The target is a lysozyme inhibitor LprI-like N-terminal domain-containing protein from Pseudomonadota, possibly shown here as a single domain.

Target sequence: MKRLIATIVLLLPLAPLSAYAQKIDCENASSTVEMNFCAEKDFKAADKDLNVAYANAVAFIKERKLDKPYDSASFEEALRVSQRAWLAFRDADCKDLIAQEWSGGTGTAAASLECMTAKTQERTKELKDRYEEH

The 64-residue starting minibinder: MTVEEFIETLSALQARLFLRMLRRRLARTPPGSKHSKRRRNLQRYIKATQAQLRRAREAERAAQ

Co-folded model of the target and the binder:
């Protein structure tokens, strides 16, 4: 004997999340909350561009025909070490030092993200200048 | 809080640091009509921050 289970799904009206989640126009950010959101968006874009530039730098190195002890493997390792050192500097300068400058207050997040964006765009330009073909 | 309200809370040091940040962001904003409102807002915040820097410096001198 098969039991028919009728599942009654109570559909609650879903208020549009857009009514609660304010659309943020980064061309017209006017509050500290909006400034922080837009600064984070800009940093995420800069980080994505750096990741692309780094991957292209690795590809350039792998295409080299080089002899030990300066072969492609050792070159790529040197780039990796350089990038790790740069990341550590960026975090110290943009996160830890910025937090001290603002005493962890309201301005900290935007100042930190703007610092990181600027340094990340500079590093991207440097990697592109050094490792992307003219 | 609004960015103008936030600016009015800044010490002289904080206003100087915020002004530097705004100027760097303005310099990174591409020219042309696509970002014209962003540039105008940044310029408005720069002016407000310069005014706050002057006010904060005067207040801090008077407290010495």
């Amino acid at each position: 004997m098969k039991r028919l289970i009728a599942t009654i799904v109570l559909l609650l009206p879903l208020a549009p999340l857009s009514a609660y989640a304010q659309k943020i126009d980064c061309e017209n950010a006017s509050s500290t909350v909006e400034m922080n959101f837009c600064a984070e968006k800009d940093f995420k874009a800069a980080d994505k561009d750096l990741n692309v530039a780094y991957a292209n730098a690795v590809a350039f190195i792998k295409e080299r025909k080089l002899d030990k002890p300066y072969d492609s493997a050792s070159f790529e390792e040197a780039l990796r070490v350089s990038q790790r050192a740069w990341l550590a500097f960026r975090d110290a300068d943009c996160k830890d030092l910025i937090a001290q400058e603002w005493s962890g207050g309201t301005g900290t997040a935007a100042a930190s993200l703007e610092c990181m964006t600027a340094k990340t765009q500079e590093r991207t330009k440097e990697l592109k200048d050094r490792y992307e073909e003219h | 809080m609004t960015v103008e309200e936030f600016i009015e809370t800044l010490s002289a040091l904080q206003a100087r640091l915020f002004l530097r940040m705004l100027r760097r962001r303005l310099a990174r904003t591409p020219p042309g009509s696509k970002h014209s409102k962003r540039r105008r807002n940044l310029q408005r915040y720069i002016k407000a921050t310069q005014a706050q820097l002057r006010r904060a410096r005067e207040a801090e001198r008077a407290a010495q």

The site on the target combined a largely nonpolar patch around M35, W102, A110 and A111, an acidic area at D42 and E114, and a loop running from C26 to S31. All structures and binding outcomes here were predicted by a model, and none was measured.

Round 1 applied F18→W/M21→F/K34→A to the starting binder, and the predicted effect was neutral. In helix 2, W18 kept the target's M35 and W102 and added A110, while F21 kept A111 but lost E114. Loop position 34 only grazed target E27 either way. None of these mutations was kept.

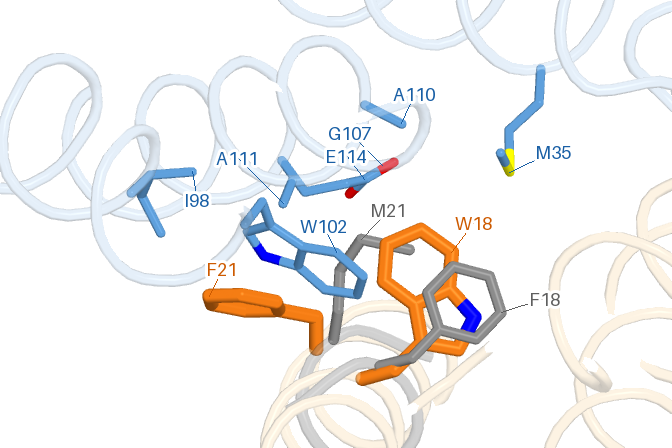
M21→F and F18→W near target M35, W102 and A111, with old side chains gray, new ones orange and target residues blue. The close-ups each come from a single predicted structure, whose polar contacts are dashed; only those that persist from model to model count as bonds in the text.

Round 2, F6→I/L10→V/R28→Q, gave a far poorer predicted binder, with no reliable docking. F6 in helix 1 had rested against the target's T32, W102, T106 and G107, L10 against W102, and R28 had paired with E114. Smaller hydrophobes and a lost charge may have weakened both regions.

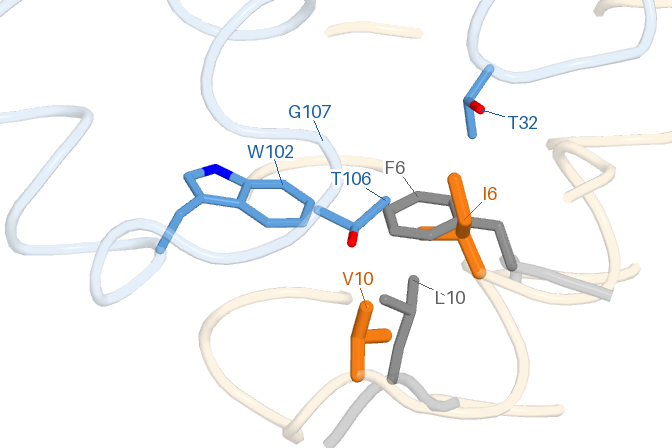
F6→I and L10→V beside target T32, W102, T106 and G107.

With V3→K/L17→P in round 3, the design was much less likely to bind, by the model, and could not be placed confidently. V3 had packed against target S30, S31 and M35, and L17 against E101. Lysine probably suited that snug spot badly, and proline tends to break helices.

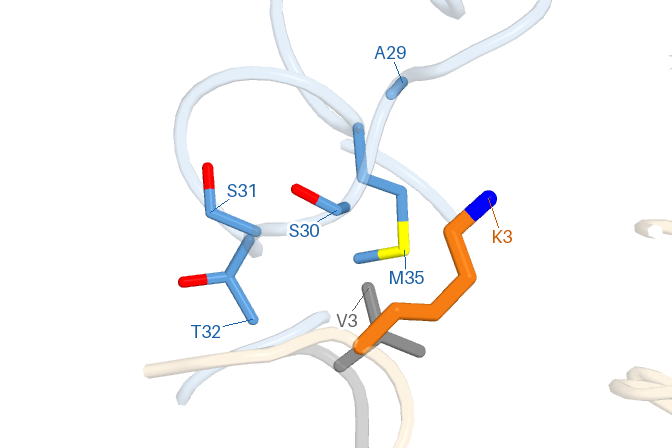
V3→K beside target S30, S31 and M35.

F6→T/N41→H/Y45→Q, in round 4, was computed to be strongly unfavorable. No dependable complex emerged. Besides removing the F6 ring, it replaced both helix 3 residues that hydrogen-bonded to the target loop: N41 to N28 and the E27 backbone, and Y45 to the A29 backbone.

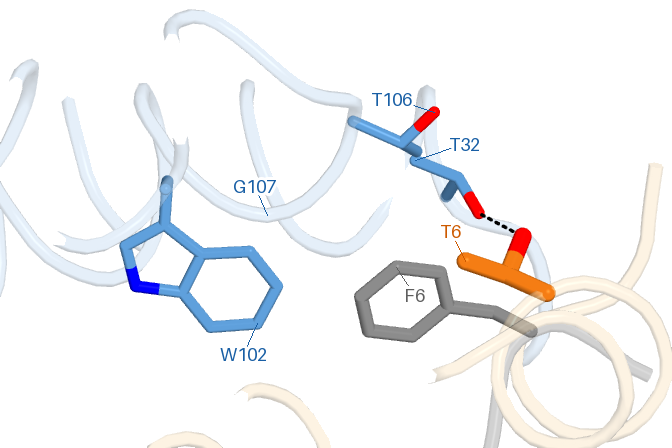
F6→T with target T32, W102, T106 and G107.

Round 5 tried F6→Y/L10→M/N41→W, and the predicted effect was negative, with the binding mode uncertain. The residues facing target W102 stayed largely hydrophobic, but tyrosine's hydroxyl may have fitted poorly, and tryptophan was unlikely to reproduce the hydrogen bonds of N41.

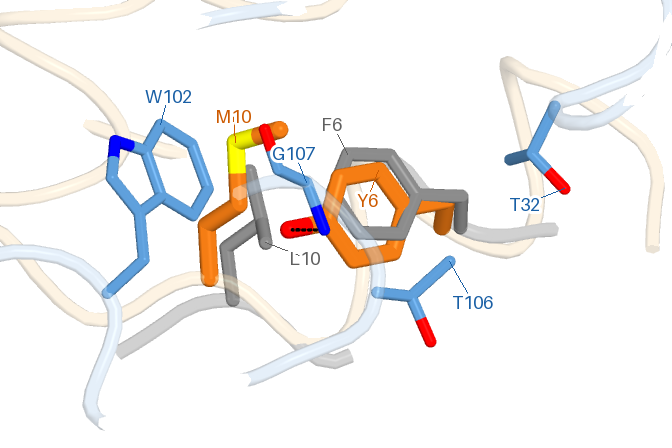
F6→Y and L10→M near target W102 and T106.

In round 6, M1→Q/V3→I produced a better predicted binder. Positions 1 and 3 kept their backbone hydrogen bonds to target T32 and S30, and I3 touched S30, S31 and M35 as valine had. Its extra carbon may have filled the space better, though the contacts did not show why the pair helped. This became the best design so far and the base for the next round.

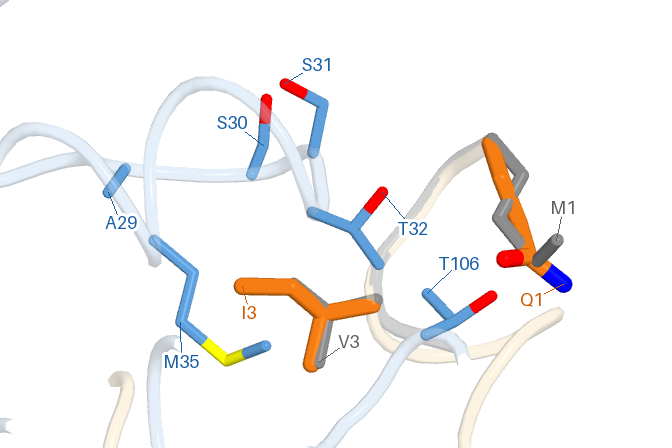
V3→I and M1→Q against target S30, S31, T32 and M35.

Round 7 introduced Q14→I/M21→K/K37→W and was computed to be highly unfavorable, leaving no trustworthy pose. The original residues had touched the target's W102, E114 and N28, respectively. Lysine might seem a natural partner for E114, but position 21 also bordered the nonpolar patch, where a charge could be costly.

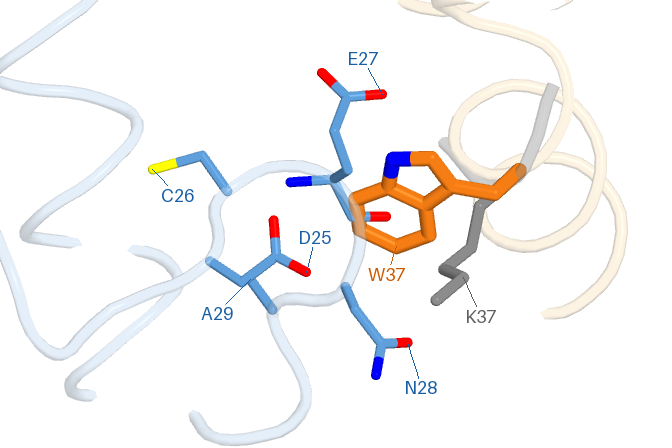
K37→W near target E27 and N28, with the variant laid onto the earlier design's pose.

After F6→L/R28→F/R38→E in round 8, binding was far less likely, by the model, which found no convincing arrangement. R28 had formed a salt bridge with target E114, and R38 with E27. Removing one positive charge and reversing the other plausibly compounded the loss of the F6 ring.

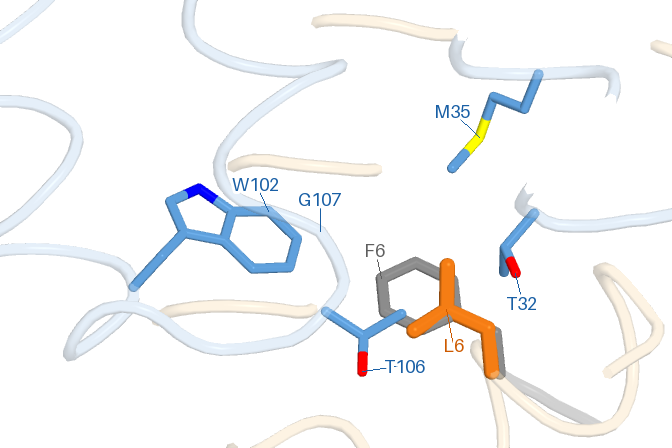
F6→L near target T32, M35, W102 and T106.

For round 9's L10→Y/L17→Y/R38→F, the predicted effect was sharply negative, and docking was again unreliable. The tyrosines may have crowded target W102 and E101, where the leucines had sat, and phenylalanine offered E27 no counter-charge.

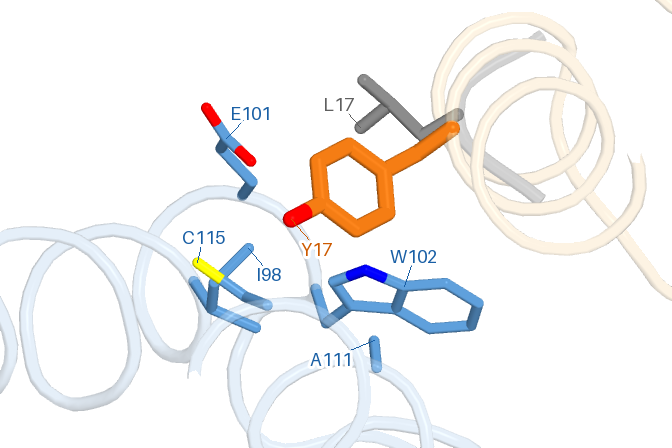
L17→Y beside target I98, E101 and W102.

Round 10, R28→Y/N41→D, yielded a poorer predicted binder. Y28 made no lasting contact, although the binder's R24 took over the salt bridge to target E114 and reached A118 and Q121. D41 gave up its hydrogen bonds and only brushed target E27, perhaps through charge repulsion, and R38 lost its backbone bond to that residue.

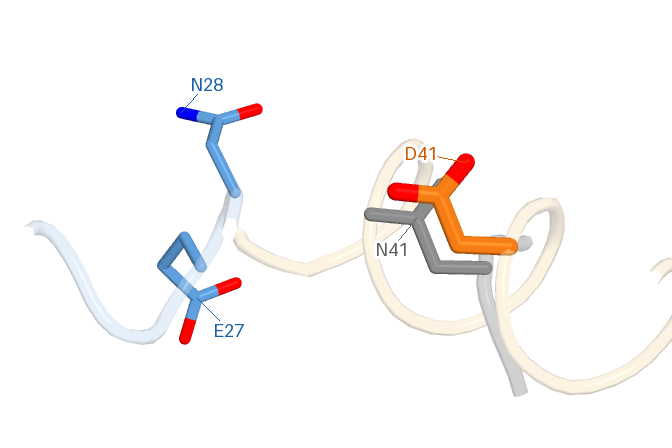
N41→D next to target E27 and N28.

F6→S/L10→R/R38→V followed in round 11 and made the design much less likely to bind, by the model. No pose was credible. Serine and arginine were presumably poor substitutes for the hydrophobic cover on target W102, and valine could not pair with E27.

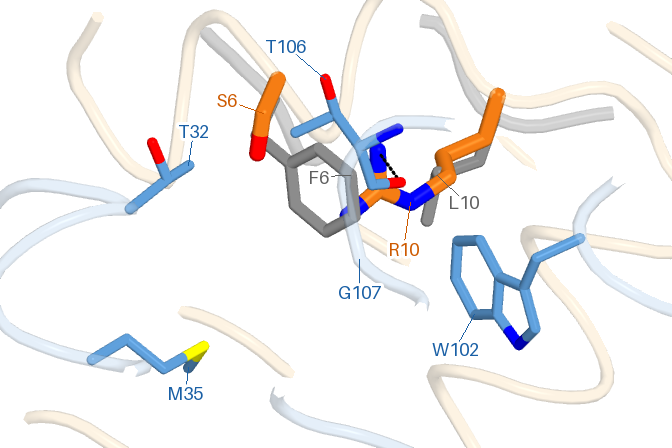
F6→S and L10→R around target M35, W102 and T106.

In round 12, F6→E/R25→S/R28→Y was computed to be very unfavorable, with no well-defined complex. It put an acid at a packing position and removed the salt bridges from R25 to target D42 and E114, and from R28 to E114. Any of these could have contributed.

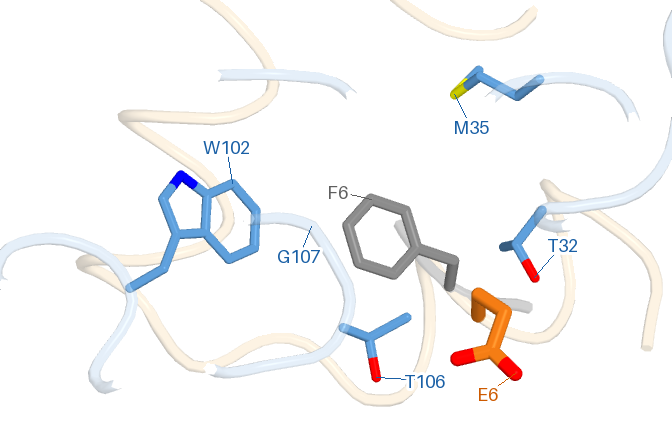
F6→E facing target T32, W102 and T106.

Round 13 combined Q14→K/M21→F/R24→Q, and the predicted effect was positive. Whereas M21 had touched only target E114, F21 spread across M35, A110, A111 and E114. K14 stayed on target W102, and Q24 settled against E114 where R24 had merely skimmed A118. The binder's L17 also reached W102, while R28 gained a salt bridge to D42 and packing with T117. The ring seemed to suit the patch, but M21→F had been part of the neutral first round, so it could not take sole credit. This was now the best design so far.

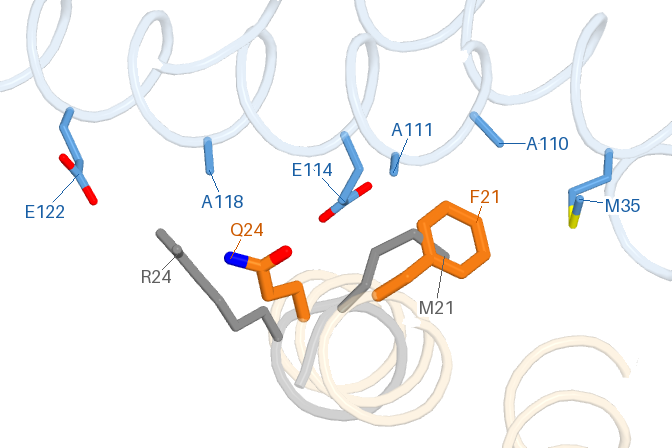
M21→F and R24→Q over target M35, A110, A111 and E114.

With I3→V/R20→M/R38→K, round 14 gave a much poorer predicted binder. V3 kept the contacts of I3, and position 20 had no consistent partner before or after. K38 still touched target E27 but lost the salt bridge, while the binder's N41 lost its bond to the E27 backbone and R25 its packing on E114. These shifts explained the size of the drop only partly.

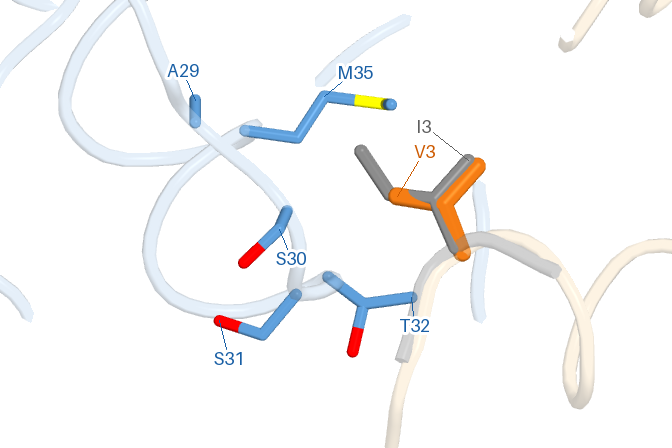
I3→V beside target S30, S31 and M35.

Round 15's F6→M/L17→H/R25→K was computed to be unfavorable. H17 and K25 preserved their predecessors' contacts, but M6 held only target T32 and T106, letting go of W102 and G107. The binder's Q24 left E114, and R28 traded its D42 salt bridge for contacts with A118 and Q121. Reduced packing and charge pairing were both plausible causes.

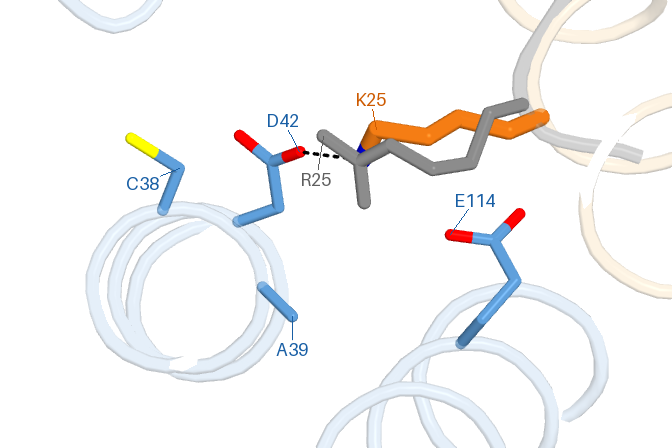
R25→K with target D42 and E114.

Q1→L/R28→Y made binding far less likely in round 16, by the model. L1 retained the backbone bond to target T32. Y28, however, gave up the salt bridges to D42 and E114 and the packing on T117, hardly touching the surface. That pointed to the missing arginine as the likelier cause.

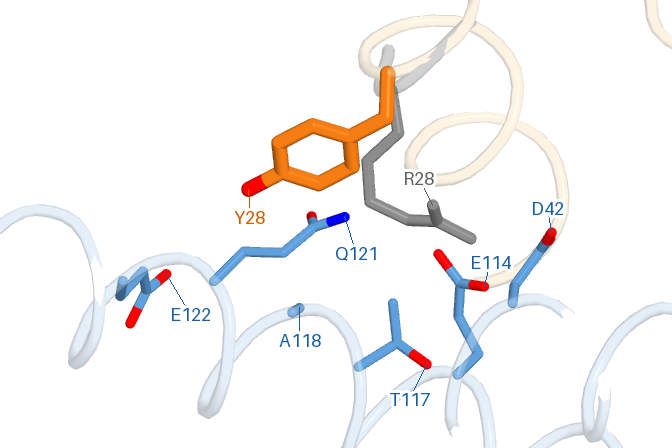
R28→Y near target D42, E114, T117 and A118.

In round 17, the predicted effect of Q1→S/F21→Y was negative. S1 kept the backbone bond to target T32, but Y21 lost A111, and the binder's R25 stopped packing against E114. The added hydroxyl may have shifted the ring on this nonpolar surface.

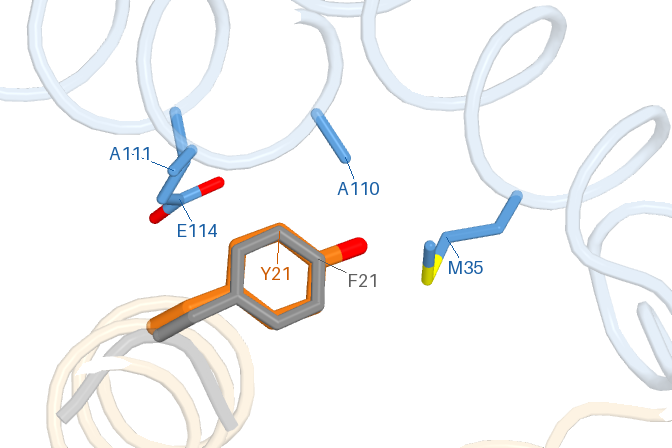
F21→Y against target M35, A110, A111 and E114.

Round 18, L13→T/K37→Q/R40→E, resulted in a better predicted binder. Positions 13 and 40 had no stable target contact in either form. Q37 kept target N28 but dropped E27, and the binder's R28 gained A118. The contacts offered little explanation, and an effect on the binder's own fold was possible. All three mutations were carried into the best design so far.

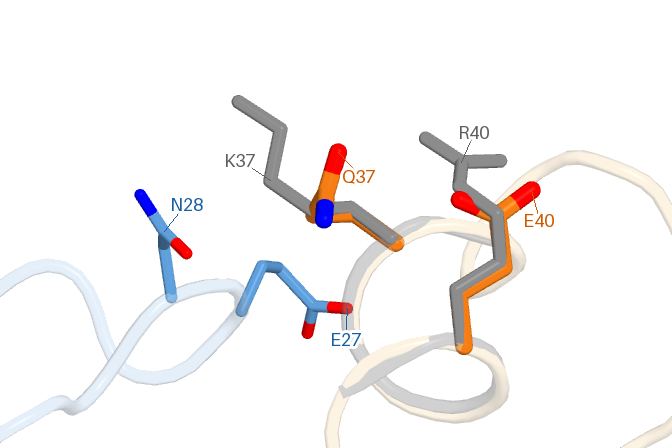
K37→Q and R40→E near target E27 and N28.

F18→V/R38→K, in round 19, left predicted binding about the same and was not kept. V18 held target W102 but lost M35, which the binder's R25 picked up, while F6 and L10 came off W102. K38 again lost the E27 salt bridge, suggesting that this loss alone did not account for round 14.

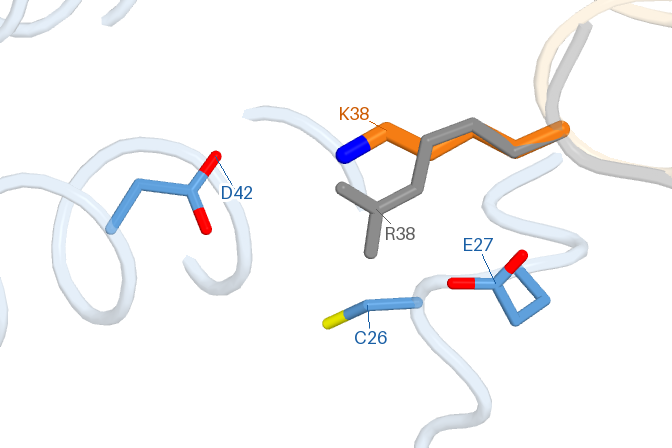
R38→K beside target C26 and E27.

The best design overall came from round 18 and carried M1→Q/V3→I/L13→T/Q14→K/M21→F/R24→Q/K37→Q/R40→E. It was a far better predicted binder than the start, with a confidently modelled interface in which R20 also formed a salt bridge with target E101.

Final sequence: QTIEEFIETLSATKARLFLRFLRQRLARTPPGSKHSQRRENLQRYIKATQAQLRRAREAERAAQ

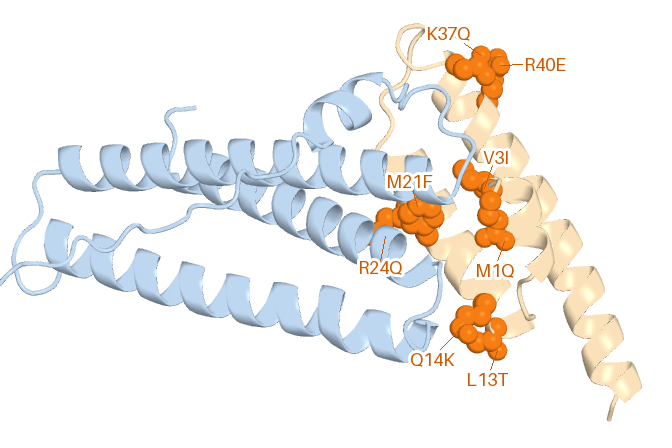
The whole final complex, with the target pale blue, the binder pale orange and side chains that differ from the start as orange spheres.

The predictions favored nonpolar cover over the target's M35, W102, A110 and A111, supplied by the binder's I3, F6, L10, L17, F18 and F21. Every round that replaced F6 fared worse, though always with other mutations present. Phenylalanine appeared preferable to tyrosine or lysine at position 21, whereas position 18 seemed to tolerate both larger and smaller hydrophobes.

Opposite target D42 and E114, the model favored positive charge at binder positions 25 and 28, with arginine at 28 especially worth keeping. Along the target loop, it favored hydrogen-bonding side chains at N41 and Y45, plus a basic residue at 38 facing E27, while positions 1 and 3 added backbone bonds. The changes associated with poorer predicted binding were charges at positions 3, 6, 10 and 21, acids facing target E27, aromatics in place of R28 and proline in helix 2. Since mutations were always made together, each of these preferences remained an inference.